# Side-chain substitutions in a minibinder for an anti-anti-sigma factor

The surface this binder covers is mostly helical, a patch of leucines, valines and other nonpolar residues interspersed with polar and charged groups. It belongs to an anti-anti-sigma factor from Chromatiaceae, and the 86-residue minibinder lays two helices across it.

Target sequence: MNTSRATASDPERLMLTGELTIYTVGETLAQLRAQLAEQPIRALDLSEVTELDGAGLQVLLWLCDTAQARGQPLRVVAHSTAVAEVLNLLQLNERLALTASPSGGTTS

Starting binder: GLSKEEEEELKEFFQSNYKEALKAFKKIYEKLAGKKISKKEKKRLIEKIDKFMSKFMKDYEKYIDPEEVEEFREEMEELKKEVLND

Modelled complex:
């Protein structure tokens, strides 16, 4: 099960939950496209993403690239351990403009 | 699940974007070749990356021209050899 929702305190912040994989990205992509048609996404919260594979990663890269092309760059503001492991393995933390601690540079 | 229309849209998405994913994978191996870490650590990382990428290619190959899949696989094998040979 995969859902996305804007938070009440920051409507341009979007949270993704559950698995972000080949089995779920079709629904996620449709939701993201619908959201982008209505409002920009400037902050992405991945803290409740339980699994990330290559298809899910491709959707994330597409989302960041789309936001940048619109002049409204997006930041990943939080991520789960599952996401962190993939981003660290593939060294994509800078590409996604993370503001949360990367796993290789632990802070408070 | 996915409707037939959602599956077709996903296929078009992957076909339009798979080259960026392949470029990202190539850059990872290139960065790894330049890292000042032990060969043992490089081998462990390559095994994890290869597992991730093999699952990725298995999921994608039905959406991509088989010739492009084969070319990518050959190119990645060459890069992997370069990293381990360094």
């Amino acid at each position: 099960m995969n859902t996305s929702r804007a938070t009440a305190s920051d409507p341009e912040r979007l949270m993704l939950t559950g698995e972000l994989t080949i089995y779920t990205v079709g629904e996620t992509l449709a939701q993201l496209r619908a959201q982008l048609a209505e409002q920009p996404i400037r902050a992405l919260d991945l803290s409740e993403v339980t699994e990330l594979d290559g298809a899910g990663l491709q959707v994330l890269l597409w989302l960041c690239d789309t936001a940048q092309a619109r002049g409204q760059p997006l930041r990943v503001v939080a991520h789960s351990t599952a996401v962190a492991e993939v981003l660290n393995l593939l060294q994509l933390n800078e590409r996604l403009a993370l503001t949360a601690s990367p796993s290789g540079g632990t802070t408070s | 699940g996915l409707s037939k229309e959602e599956e077709e849209e996903l296929k078009e998405f992957f076909q339009s974007n798979y080259k960026e994913a392949l470029k990202a994978f190539k850059k990872i191996y290139e960065k790894l070749a330049g890292k000042k870490i032990s060969k043992k650590e490089k081998k462990r990382l390559i095994e994890k990356i290869d597992k991730f990428m093999s699952k990725f290619m298995k999921d994608y190959e039905k959406y991509i021209d088989p010739e492009e899949v084969e070319e990518f696989r050959e190119e990645m094998e060459e890069l992997k050899k370069e990293v381990l040979n360094d």

Every structure and binding effect described here is computed, not measured. Each design alters the template, meaning the best binder so far, and is compared with it.

## F52H

Binder F52, in helix 2, rests against target D53, G54, V86 and L90. Is complex formation predicted to be favoured or disfavoured by F52H?

Strongly disfavoured. The binder can no longer be placed reliably, so the histidine's contacts are unknown. A polar ring probably suits the nonpolar V86 and L90 poorly.

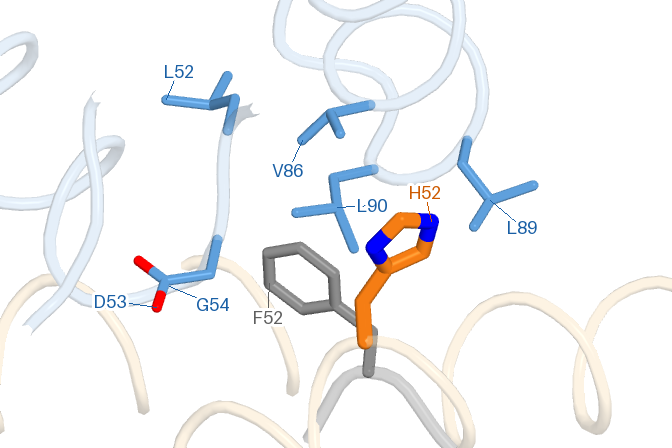
F52H beside target D53, G54, V86 and L90, with the old side chain gray, the new one orange and target residues blue. In every panel, a dashed line is a polar contact in that particular model; the description keeps to bonds found in a majority of the models.

## F14M

In helix 1, binder F14 touches target I22, V25, A55 and Q58. Is F14M expected to harm binding?

No, it is likely neutral, and the template keeps F14. Methionine only grazes the same residues, which suggests that close packing here is not essential.

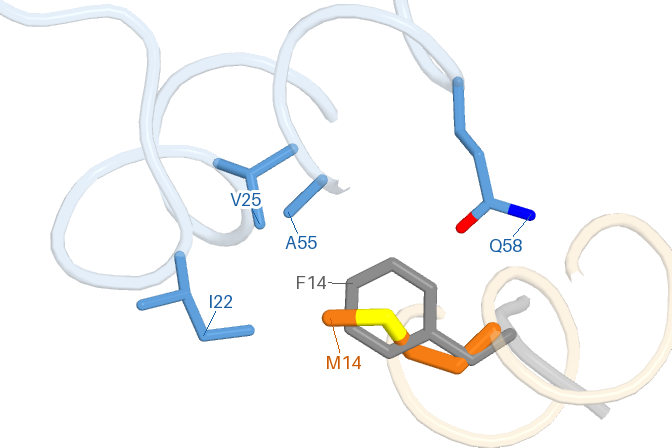
F14M with target I22, V25, A55 and Q58.

## I28Y

Binder I28, further along helix 1, leans on target L90. Is I28Y predicted to enhance affinity, reduce it or leave it unchanged?

To reduce it. Tyrosine keeps L90 and reaches target Q91, but binder L10 loses target G26. The large ring may shift how the helix sits.

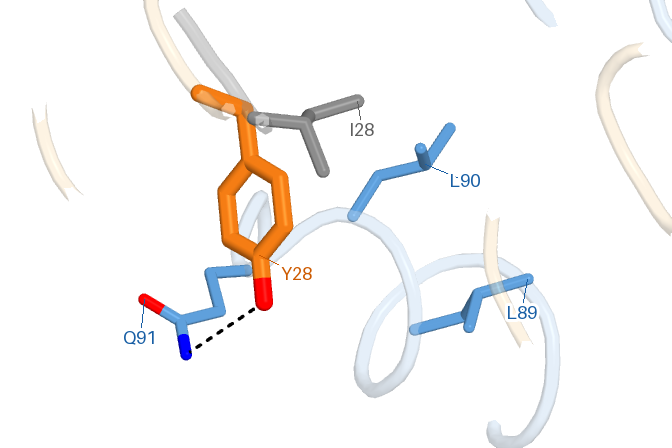
I28Y with target L89, L90 and Q91.

## N17R

Binder N17, in helix 1, lies against target Q58 and hydrogen-bonds to it through its own backbone. Would N17R be expected to mature affinity?

Yes, predicted affinity improves, and this design becomes the template. Arginine hydrogen-bonds to Q58, lies along target L61 and W62, and forms a salt bridge with target D65. Its long chain and charged tip seem well matched to a nonpolar surface beside an acid. That apparently outweighs losing binder E9's salt bridge to target R33 and binder Y60's hydrogen bond to Q58.

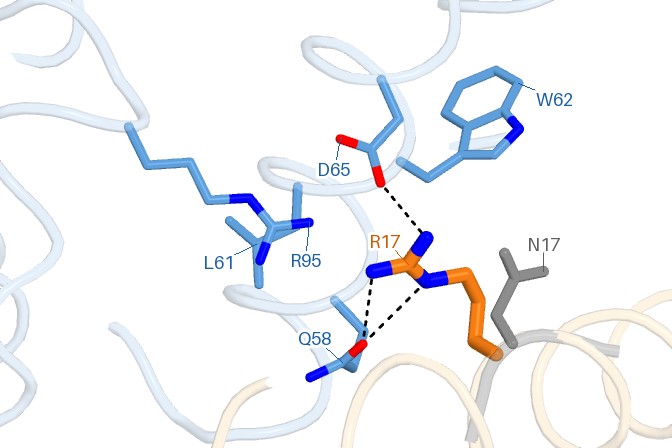
N17R with target Q58, L61, W62, D65 and R95.

## I28T

The template still has I28 against target L90. Does I28T favour or disfavour the modelled complex?

It favours it, and T28 joins R17 in the template. Threonine still touches L90 and hydrogen-bonds to that residue's backbone, while its own backbone bonds to target Q91. Binder A21 also meets target Q58. Given the tyrosine result, a small side chain may let the helix settle closer.

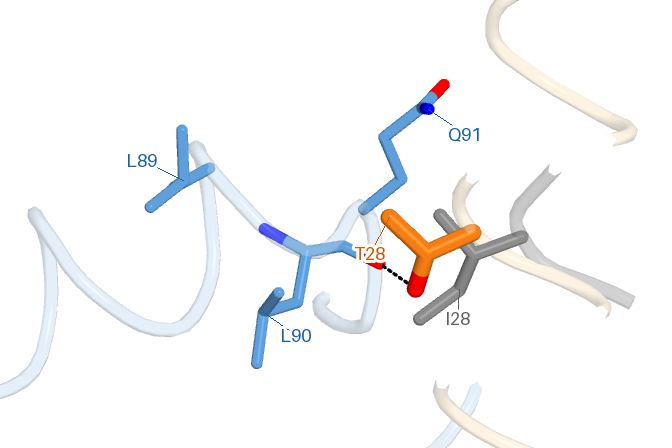
I28T with target L89, L90 and Q91.

## K48W

Binder K48, in helix 2, lies against target L89. Is K48W predicted to be harmful to binding?

Yes, very harmful. Tryptophan touches target E85 as well as L89, but binder T28 and K31 lose hydrogen bonds to target Q91, and binder I49 leaves target L90. The bulky ring may prise this end of the interface apart.

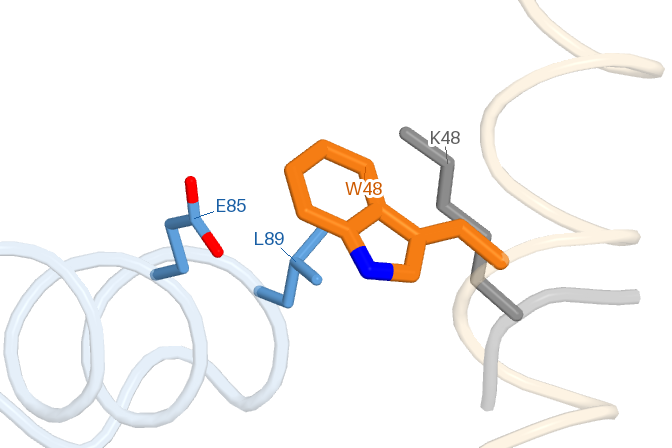
K48W with target E85 and L89.

## K27T

Binder K27, in helix 1, has no lasting contact with the target. Is K27T computed to be affinity-enhancing, affinity-reducing or affinity-neutral?

Neutral, so K27 stays. Threonine does not engage the target either, which probably explains the tolerance.

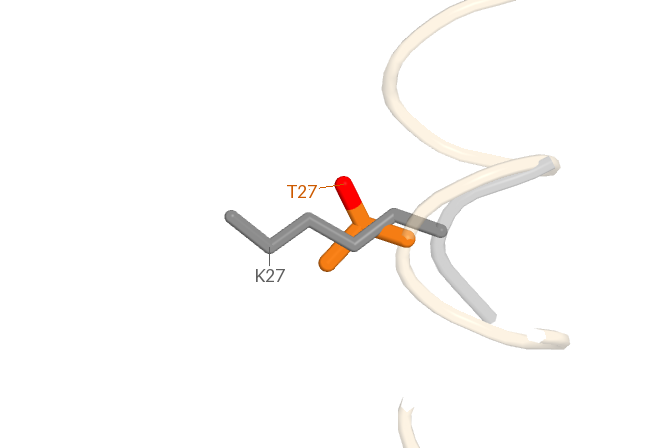
K27T, with no target residue near enough to draw.

## Y60R

In the current template, Y60 of helix 2 touches target I22 and A55 and hydrogen-bonds to the A55 backbone. Would Y60R count as a predicted affinity-maturing change?

No, it erodes predicted affinity. Arginine touches target G54 and A55 and hydrogen-bonds to the G54 backbone and to target Q58. However, binder R17 loses target L61, and binder I49 loses target L90. The new polar bonds may not repay the lost nonpolar packing.

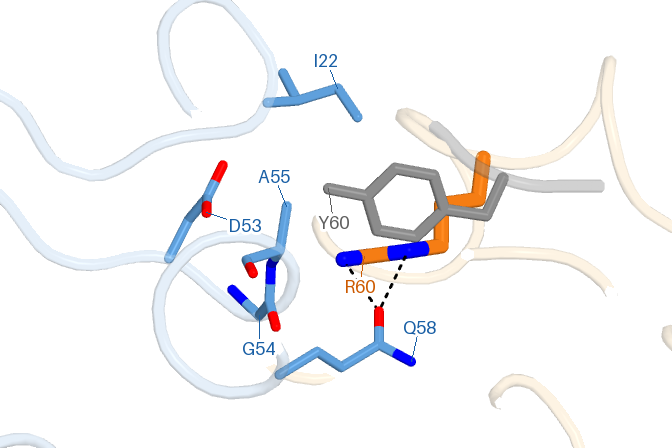
Y60R with target I22, G54, A55 and Q58.

## L22I

Binder L22, in helix 1, makes no persistent target contact. Is complex formation expected to be favoured or disfavoured by L22I?

Heavily disfavoured. No dependable bound arrangement emerges, and target contacts do not explain why. Isoleucine branches close to the backbone and might disturb the binder's own helix or core.

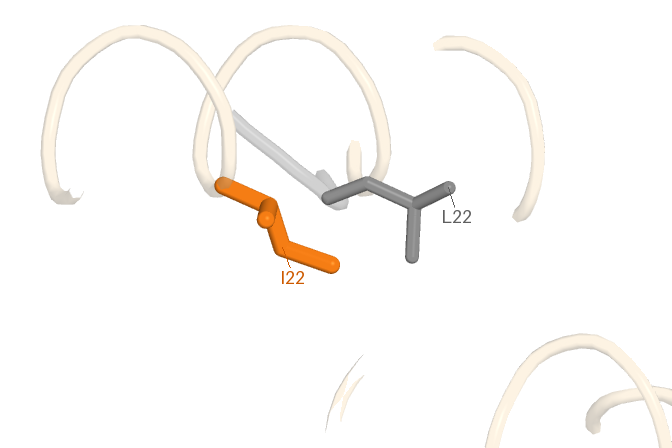
L22I, with no target residue within drawing range.

## K35N

From a binder loop, K35 just brushes target Q91. Is K35N likely to harm modelled binding?

No, it appears neutral, and the template is unchanged. Asparagine makes no regular target contact, so the lysine's light touch probably contributes little.

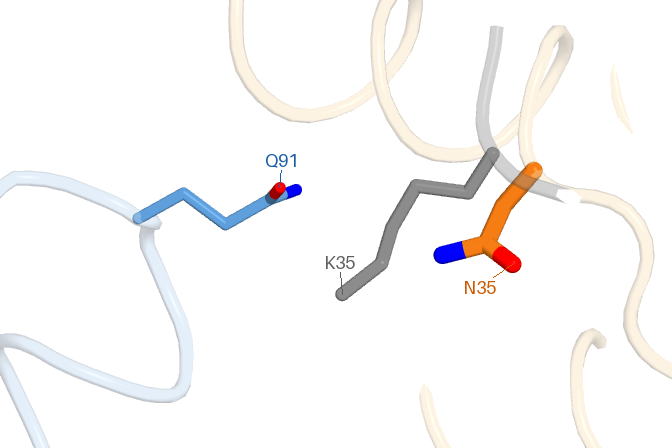
K35N with target Q91.

## K31Y

Binder K31, in helix 1, rests on target Q91 and hydrogen-bonds to its backbone. Does K31Y raise, lower or preserve predicted affinity?

It roughly preserves it, and K31 remains. Tyrosine also touches Q91 and hydrogen-bonds to it, although binder T28 loses its own bond there. Either long side chain with a polar tip seems adequate.

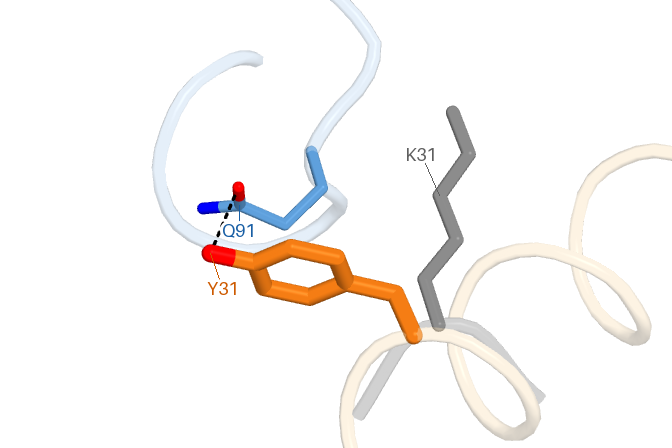
K31Y with target Q91.

## F52Y

Binder F52 now contacts target D53, G54, L57, V86 and L90. Would F52Y be expected to mature affinity?

No, predicted affinity falls. Tyrosine hydrogen-bonds to the backbone of D53 and G54 and keeps the other contacts except L57, while binder I49 loses L90. As with histidine, burying a polar group here probably costs more than it returns.

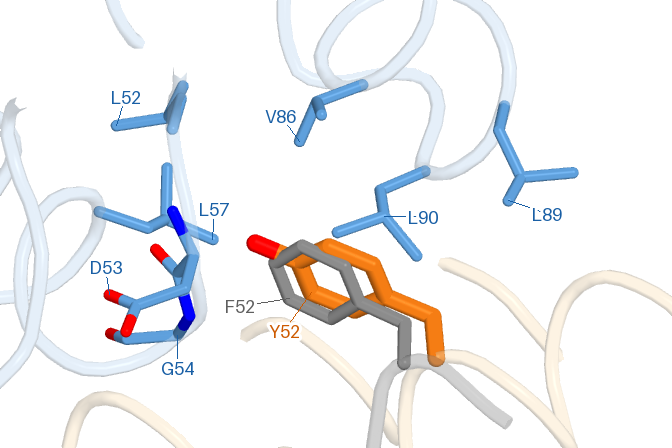
F52Y with target D53, G54, L57, V86 and L90.

## K55L

Binder K55, in helix 2, forms a salt bridge with target D53. Does K55L favour or disfavour the predicted complex?

It disfavours it greatly. Leucine finds no stable partner on the target, and binder Y60 loses target I22 and A55. The positive charge may matter both for pairing with D53 and for offsetting the nearby binder D59.

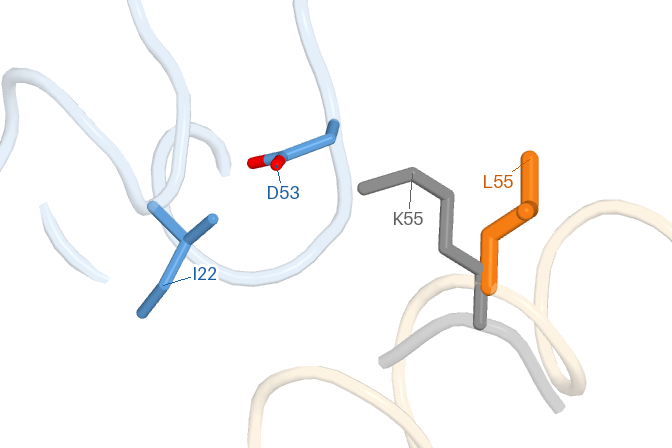
K55L with target I22 and D53.

## A21L and I49V

Binder A21, in helix 1, touches target Q58, while binder I49, in helix 2, touches target L89 and L90. Are A21L and I49V together expected to harm binding?

No, they are likely beneficial, and both enter the template. Leucine spans target G54, L57 and Q58, whereas valine keeps only L89. Binder E20 gains target L61 and binder Y60 regains its hydrogen bond to Q58, though some contacts go, including binder T28's bond to L90. Leucine plausibly fills space that alanine leaves empty, but neither substitution is tested alone, so neither can take the credit.

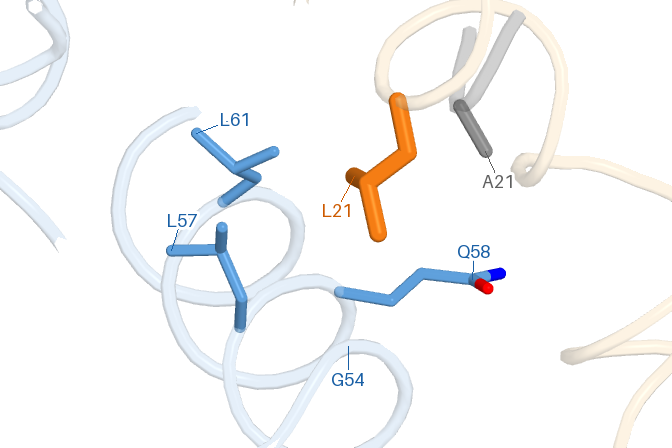
A21L with target G54, L57, Q58 and L61.

## E20I and L32I

In helix 1, binder E20 touches target L61 and forms a salt bridge with target R95, close to the like charge of target D65. Binder L32 has no sustained target contact. Are E20I and L32I together predicted to enhance affinity, reduce it or be neutral?

To reduce it sharply. I20 only skims L61 and R95, and I32 stays off the target. The lost salt bridge is a plausible cause, but I32 could also upset the binder's internal packing, and this design cannot separate the two.

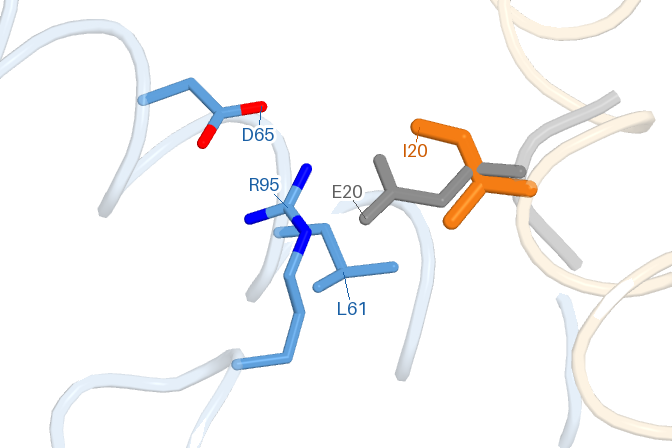
E20I with target L61, D65 and R95.

## F56H

Binder F56, in helix 2, covers target G54. Would F56H be predicted to mature affinity?

No, modelled affinity declines. Histidine touches G54 and target A55 and hydrogen-bonds to the A55 backbone. Meanwhile, binder L21 loses G54, and binder E20 loses target L61 and R95. A nonpolar ring may be the better cover for the backbone that glycine leaves exposed.

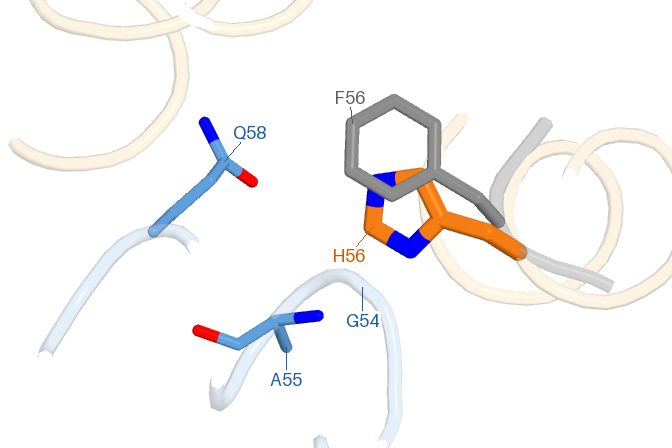
F56H with target G54, A55 and Q58.

## What this target wants from a binder

The best design carries N17R, A21L, I28T and I49V. It is predicted to bind far better than the starting binder, and its interface is modelled with confidence.

Final binder: GLSKEEEEELKEFFQSRYKELLKAFKKTYEKLAGKKISKKEKKRLIEKVDKFMSKFMKDYEKYIDPEEVEEFREEMEELKKEVLND

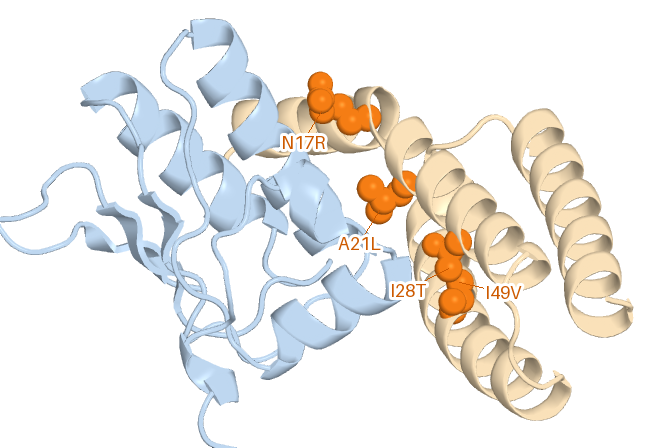
The final complex, with the target pale blue, the binder pale orange and side chains that differ from the start as orange spheres.

The predictions favour a nonpolar centre, with phenylalanines at binder positions 52 and 56 over target G54. Binder L21, favoured together with V49, lies in the same region. Binder F13 and F25 add packing but are untested, while position 14 accepts methionine and position 60 prefers tyrosine to arginine.

Around this centre, they favour complementary charges: binder R17 with target D65, binder K55 with target D53 and, less certainly, binder E20 with target R95. At binder position 28, small threonine fares best of the residues tried, although its contacts do not persist in the final model. Binder positions 27, 31 and 35 tolerate the substitutions made.

The predictions argue against polar rings at binder positions 52 and 56, even when they add hydrogen bonds, against bulky aromatics at 28 and 48, and against removing the charge at 55. They also favour keeping binder L22, which matters despite having no lasting contact with the target.